The starting design is a 117-residue nanobody that sits against a largely helical surface of its target, a carrier domain-containing protein from Actinomycetes. All structures and binding effects described here are computed, not measured.

Target sequence: MSAESTTREQIASVTAEYLATELKISADGISGADALRDLPGADSMKLLRVVSKLERQWDVEFEDEAIFAVKTVDELVALVEKSVGGDLAKS

Starting nanobody: QLQLVESGGGLVQAGGSMRLSCAASGSIIGAIMGWHRQAPGKQRELVAAIDDVGTLYDDSVKGRFTISRDNTKNTVYLQMNSLKVEDTAVYYCARYVGGVLRPANYWGQGTQVTVSS

The two are predicted to dock like this:
Amino acid sequence: MSAESTTREQIASVTAEYLATELKISADGISGADALRDLPGADSMKLLRVVSKLERQWDVEFEDEAIFAVKTVDELVALVEKSVGGDLAKS
Amino acid sequence: QLQLVESGGGLVQAGGSMRLSCAASGSIIGAIMGWHRQAPGKQRELVAAIDDVGTLYDDSVKGRFTISRDNTKNTVYLQMNSLKVEDTAVYYCARYVGGVLRPANYWGQGTQVTVSS
């Protein structure tokens, strides 16, 4: 139904696409509950590149402590959403 | 405790070249090492990273900057060519922790690079 968003659903789609592209796997096979380190093809440099691309996509800088805590795809999406929402929600 | 010491920064004319060094107090074998930069009023951004397998570059520096390392000296280098005024920043060496997503957990003090037109 609604389109809105620009928000969580868009962030999740972009995050899955960047993971799929960098790890050379299908985006359809990525679940939010998946542990990032267990995704096929995952390694430290590929995941670092995904993080860098996400920061550039949304013009954010993730705090080290926050990104250190991320374990799953959903948690990465939530971090992006929080970072983007902080910029957009500020009034 | 690992320490990282950057050197090699300074003033350079646009179009010029400069080489930064980052000396680590311990082994860098098996680690991801990287360079970040922060211009005044801007967010710190990843510039380049290197591990045992390969390298990564931000799109804004690809083709102009080269990261390399000498494991016997525990030193990482950033060769910067075709410098632009936009490259003016404090450059920080970083080592990344072994977490799932690898945030930097050791930072050097930074070295200033100033590119004048």
């Amino acid at each position: 139904m609604s389109a809105e968003s620009t928000t969580r659903e868009q962030i999740a789609s972009v995050t899955a696409e960047y993971l799929a592209t960098e790890l050379k796997i299908s985006a359809d096979g990525i679940s939010g509950a998946d542990a990032l380190r267990d995704l096929p093809g995952a390694d430290s440099m590929k995941l670092l590149r995904v993080v860098s691309k996400l920061e550039r996509q949304w013009d954010v800088e993730f705090e080290d402590e926050a990104i250190f805590a991320v374990k799953t795809v959903d948690e990465l999406v939530a971090l992006v959403e929080k970072s983007v929402g902080g910029d957009l929600a500020k009034s | 405790q690992l320490q990282l010491v950057e050197s090699g920064g300074g003033l350079v004319q646009a179009g010029g070249s400069m080489r930064l060094s980052c000396a680590a107090s311990g082994s860098i074998i098996g680690a991801i090492m990287g360079w970040h930069r922060q211009a005044p009023g801007k967010q710190r951004e990843l510039v380049a990273a290197i591990d045992d397998v390969g390298t990564l570059y931000d799109d804004s520096v690809k083709g102009r900057f080269t990261i390399s390392r000498d494991n016997t000296k525990n030193t990482v280098y950033l060769q910067m060519n075709s410098l632009k005024v936009e490259d003016t920043a404090v450059y920080y060496c970083a080592r990344y922790v072994g977490g799932v997503l690898r945030p930097a957990n050791y930072w050097g003090q930074g070295t200033q690079v100033t590119v004048s037109s």

Numbering runs sequentially along each chain and follows no antibody scheme. In CDR3, Leu101 nestles among the target's Leu36, Leu47, Val51, Ile67 and Val70, while Tyr96 rests on target Leu48. Ile32 of CDR1 and Ala49, Asp51 and Leu56 of CDR2 gather around target Met45. The binder's Arg44 and Asp58 form salt bridges with target Glu61 and Arg56, respectively. Each step mutates the current lead, the best design so far, and is compared with it.

With leucine in place of Gly54 in CDR2, predicted affinity falls. The glycine only grazes target Met45, and the variant cannot be placed reliably on the target. The loop may not accommodate a bulky hydrophobic side chain here.

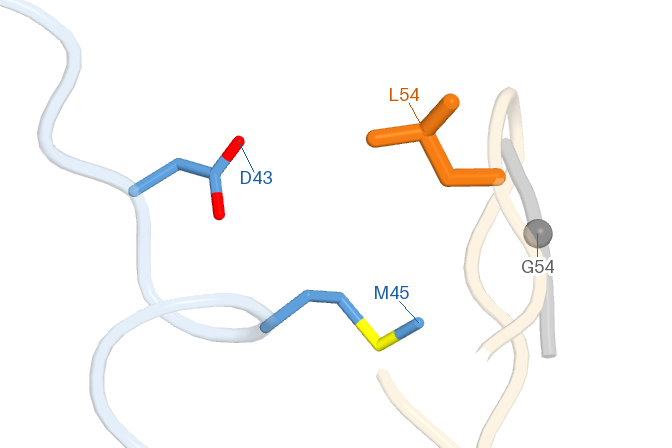
Leucine in place of Gly54 near target Asp43 and Met45, with the old residue gray, the new one orange and the target's residues blue. Throughout, dashed lines are the polar contacts of just the one model drawn; the text follows the consensus of the predictions, so the two can differ.

The next step puts glutamine in place of Thr55, tryptophan in place of Val97 and leucine in place of Arg102, and the modelled interaction gets weaker. In the lead, Thr55 of CDR2 brushes target Met45, while in CDR3 Val97 lies against target Phe68 and Arg102 hydrogen-bonds to target Ser44. The variant has no dependable binding geometry, and the three effects cannot be separated.

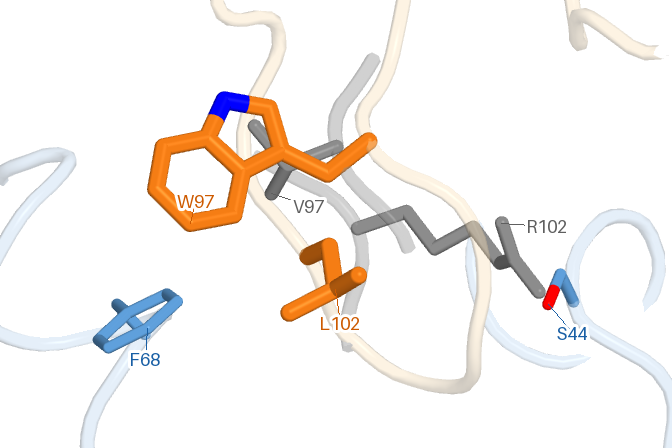
Leucine in place of Arg102 and tryptophan in place of Val97, with target Ser44 and Phe68.

With serine in place of Gly54, arginine in place of Val97 and alanine in place of Pro103, the modelled interface improves greatly. Ser54 stays at the fringe of target Met45, and Arg97 keeps the contact with target Phe68. Ala103 in CDR3 still meets target Asp64 and Ile67 but gives up Phe68, and framework Leu46 loses target Leu48. These contacts do not explain the gain. A positive charge near the target's Asp64 and Glu65 may help, as may a less constrained backbone, but no mutation can be credited alone. All three are carried forward.

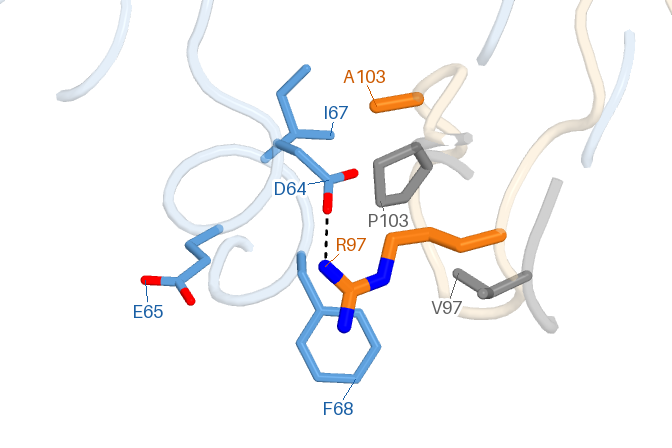
Alanine in place of Pro103 and arginine in place of Val97, with target Asp64, Glu65, Ile67 and Phe68.

Glutamate in place of Ala49 makes predicted affinity fall sharply. The alanine's methyl group sits against target Met45, and the variant finds no clear placement. A longer, charged side chain probably fits poorly against this nonpolar residue.

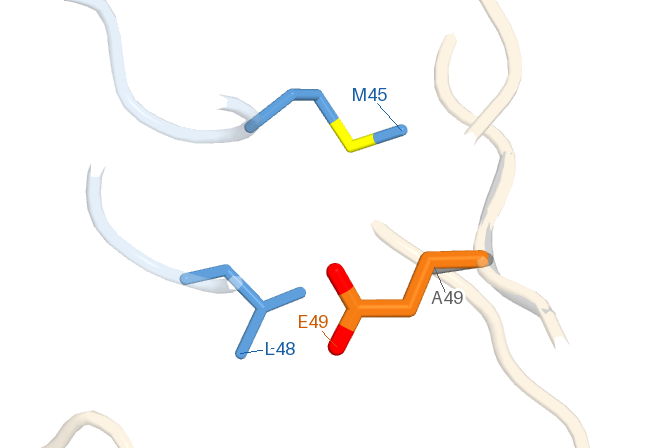
Glutamate in place of Ala49, overlaid on the lead's pose, with target Met45 and Leu48.

When isoleucine goes in place of Ala103, the modelled interface deteriorates. It retains target Asp64 and Ile67 and also reaches target Phe62, so lost contacts are not the explanation. The branched side chain may crowd the site or strain CDR3.

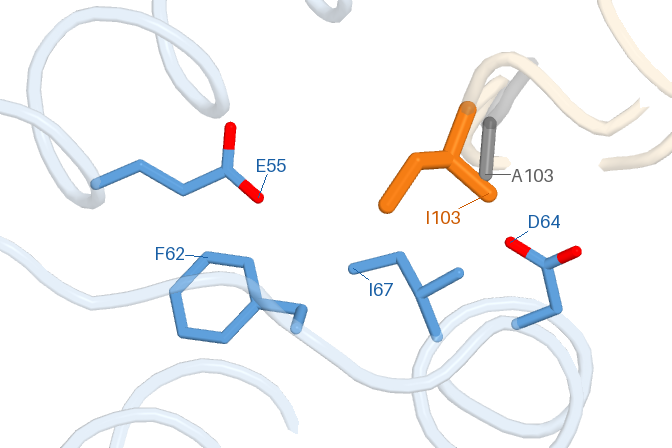
Isoleucine in place of Ala103, with target Glu55, Phe62, Asp64 and Ile67.

Leucine in place of Ala49, tyrosine in place of Ser54 and leucine in place of Asn105 together make the modelled interaction much weaker. Ala49 lies directly on target Met45, whereas Ser54 only skims that residue and Asn105 of CDR3 only skims target Asp64. Added bulk around the methionine is a plausible cause, but the variant's position is uncertain and any of the three could contribute.

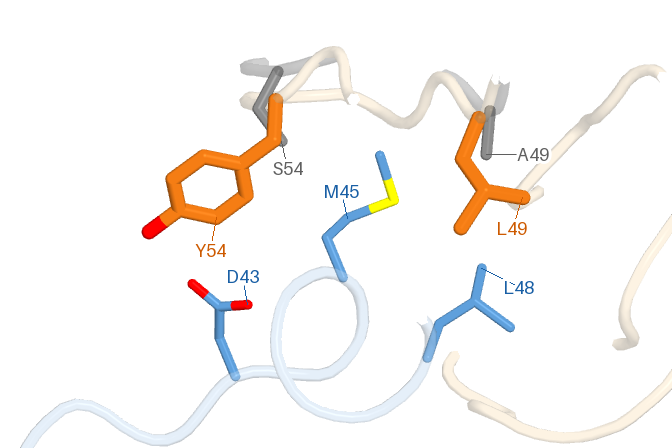
Leucine in place of Ala49 and tyrosine in place of Ser54, overlaid on the lead's pose, with target Asp43, Met45 and Leu48.

Another step brings leucine in place of Ile32, valine in place of Arg97 and phenylalanine in place of Gly99, and predicted affinity falls. Leu32 keeps target Met45 and Val97 keeps target Phe68. Where Gly99 of CDR3 hardly met Phe68, Phe99 leans on target Arg37 and makes a backbone hydrogen bond to target Ser44. Binder Leu46 regains target Leu48, but binder Arg102 loses its hydrogen bond to Ser44. Removing the charge at position 97 or rearranging the loop may cost more than the new contacts return.

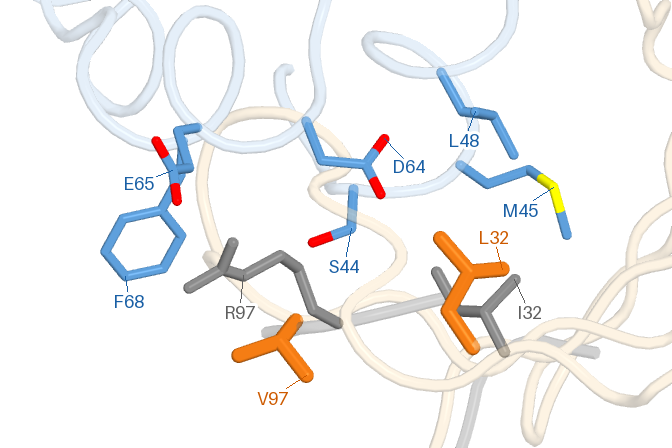
Leucine in place of Ile32 and valine in place of Arg97, with target Ser44, Met45, Leu48, Asp64, Glu65 and Phe68.

With lysine in place of Ala49, methionine in place of Asp51 and aspartate in place of Ala103, the modelled interface deteriorates severely. In the lead, the first two positions touch target Met45 and the third touches target Asp64 and Ile67. No trustworthy complex emerges for the variant. Crowding at Met45 and repulsion from Asp64 are both possible.

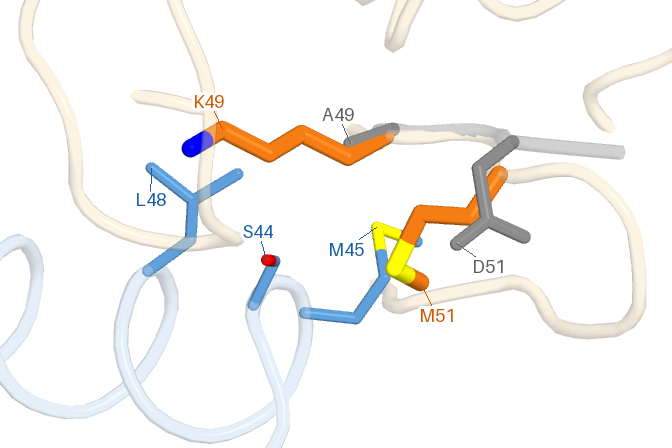
Methionine in place of Asp51 and lysine in place of Ala49, overlaid on the lead's pose, with target Ser44, Met45 and Leu48.

Leucine in place of Asp51, on its own, leaves the modelled interaction far weaker. A hydrophobic residue might seem a better neighbour for target Met45 than the aspartate, yet the variant has no settled pose. The aspartate's compactness or polarity may support the shape of CDR2.

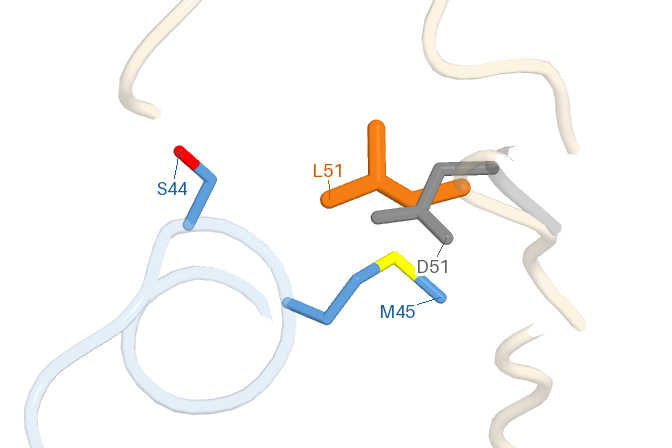
Leucine in place of Asp51, overlaid on the lead's pose, with target Ser44 and Met45.

Isoleucine in place of Ala49 brings a steep fall in predicted affinity. The alanine's contact with target Met45 gives way to an ill-defined complex. Since nonpolar isoleucine fares as poorly as glutamate, size is a likelier limit than charge.

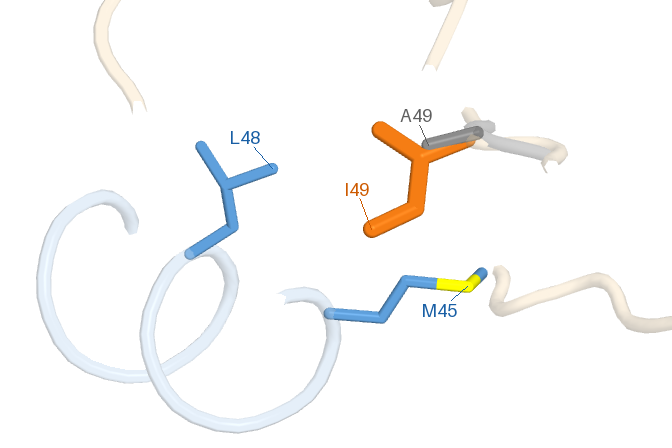
Isoleucine in place of Ala49, with target Met45 and Leu48.

With tyrosine in place of Asp51, the modelled interface deteriorates markedly. The aspartate borders target Met45, but the variant is too uncertainly placed to assign contacts to the ring. As with leucine, a larger, uncharged side chain seems unsuited to this spot.

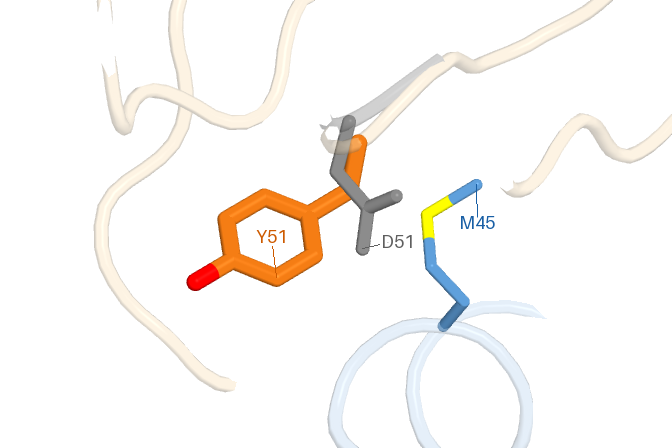
Tyrosine in place of Asp51, overlaid on the lead's pose, with target Met45.

Next come valine in place of Ala49, tryptophan in place of Leu101 and lysine in place of Asn105, and the modelled interaction gets much weaker. The variant does not dock convincingly. Tryptophan may overfill the hydrophobic pocket that holds Leu101, and valine may crowd target Met45. Whether lysine gains anything over the asparagine's marginal contact with target Asp64 cannot be told.

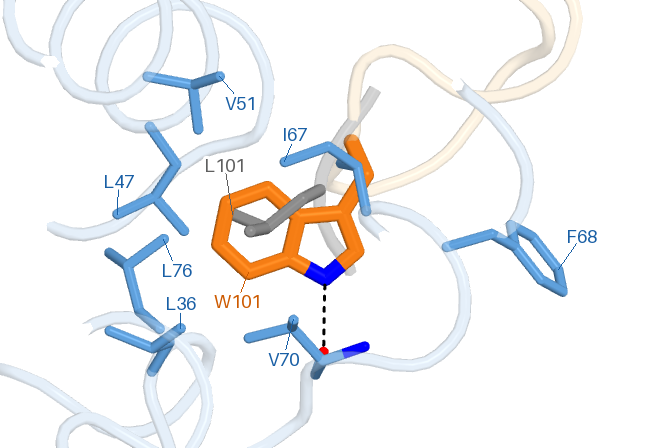
Tryptophan in place of Leu101, with target Leu36, Leu47, Val51, Ile67, Phe68, Val70 and Leu76.

Proline in place of Arg102 makes predicted affinity rise. The hydrogen bond to target Ser44 disappears, but the proline ring stays against that serine and also touches target Leu48. Proline restricts the backbone, so it may hold CDR3 in shape beside the pocket while adding nonpolar contact. The mutation joins the current lead.

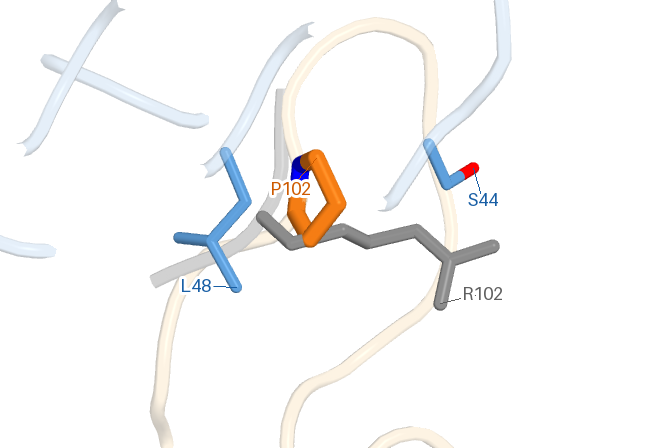
Proline in place of Arg102, with target Ser44 and Leu48.

With phenylalanine in place of Tyr96, tyrosine in place of Arg97 and tyrosine in place of Val100, all in CDR3, the modelled interface deteriorates. Phe96 keeps target Leu48. In the current lead Arg97 forms salt bridges with target Asp64 and Glu65, and Tyr97 loses these while staying on target Phe68. Tyr100 keeps target Arg37 and trades target Leu36 for Lys71. Elsewhere, binder Trp107 gains a hydrogen bond to Asp64 and binder Leu56 leaves target Met45. The lost salt bridges are a plausible cause, though this step does not isolate them.

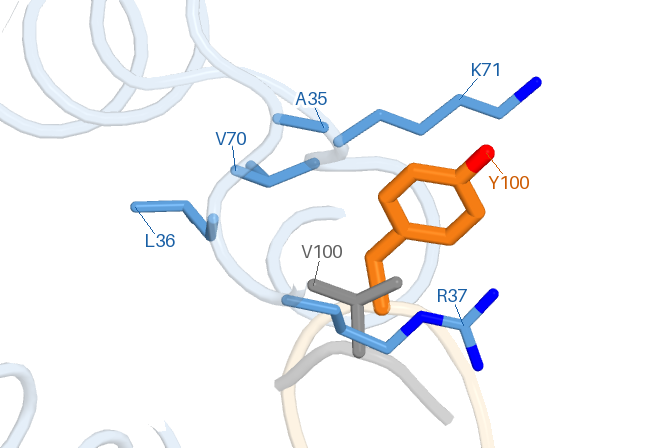
Tyrosine in place of Val100, with target Ala35, Leu36, Arg37, Val70 and Lys71.

When glycine goes in place of Tyr96, predicted affinity falls a long way. The tyrosine covers target Leu48, whereas glycine makes no lasting contact, and binder Arg97 also loses its salt bridge to target Asp64. The ring probably both supplies packing and helps position the loop.

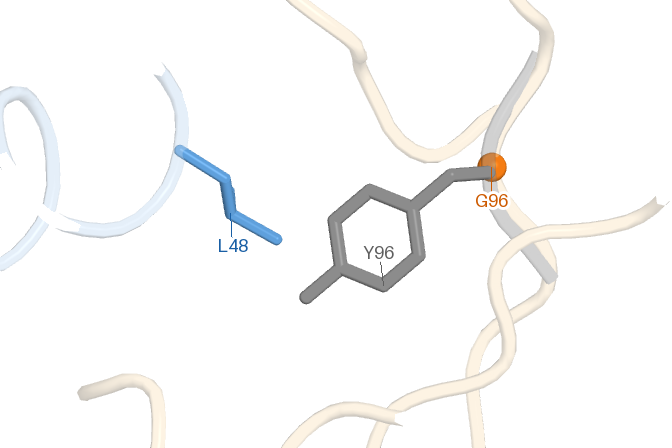
Glycine in place of Tyr96, with target Leu48.

With isoleucine in place of Leu101, the modelled interaction gets stronger. Both side chains meet the target's Leu36, Leu47, Val51, Ile67 and Val70, so the contacts do not reveal why. Branching closer to the backbone may suit the pocket's shape or steady the loop. This mutation is kept.

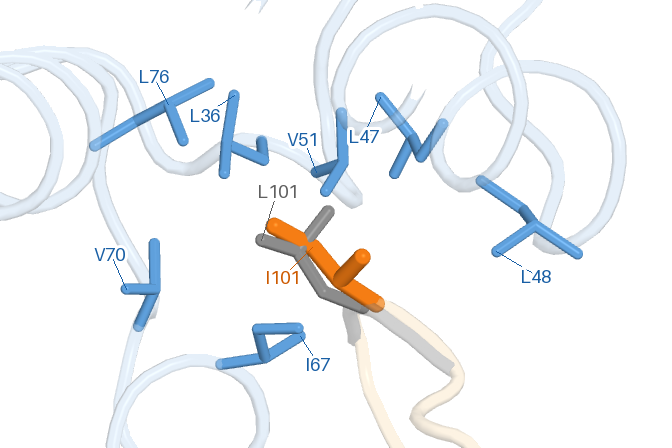
Isoleucine in place of Leu101, with target Leu36, Leu47, Leu48, Val51, Ile67, Val70 and Leu76.

The best design overall carries Ser54, Arg97, Ile101, Pro102 and Ala103. Its predicted affinity is far above that of the start, and its interface is modelled with confidence.

Final nanobody: QLQLVESGGGLVQAGGSMRLSCAASGSIIGAIMGWHRQAPGKQRELVAAIDDVSTLYDDSVKGRFTISRDNTKNTVYLQMNSLKVEDTAVYYCARYRGGVIPAANYWGQGTQVTVSS

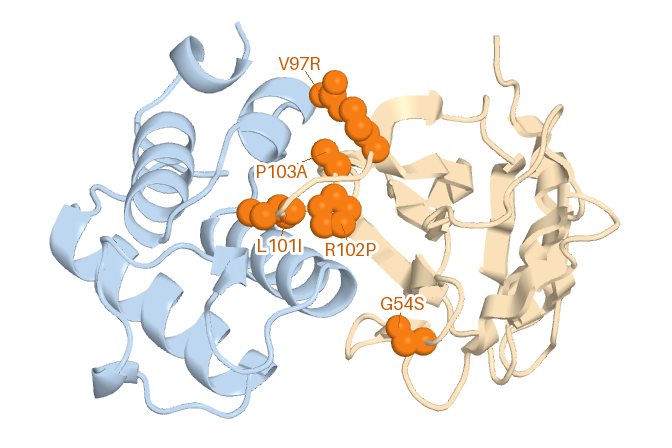
The whole final complex, with the target pale blue, the binder pale orange and the side chains that differ from the start as orange spheres.

Against this target, the predictions favor a CDR3 that fills the hydrophobic pocket with a branched aliphatic residue at binder position 101, isoleucine more than leucine. Around it they favor an aromatic ring at 96 on target Leu48, proline at 102 against target Ser44, and a small residue such as alanine at 103. Arginine at 97 complements the target's Asp64, Glu65 and Phe68, although it is never tested alone. The framework adds charge pairs, with binder Arg44, Glu45 and Asp59 meeting target Glu61, Arg56 and Arg49, respectively.

Around target Met45, the predictions favor keeping the binder's Ala49 and Asp51, with a small residue at 54. They argue against adding bulk to these CDR2 positions, even hydrophobic bulk, against stripping the ring from 96, and against enlarging 103 merely to reach more of the target.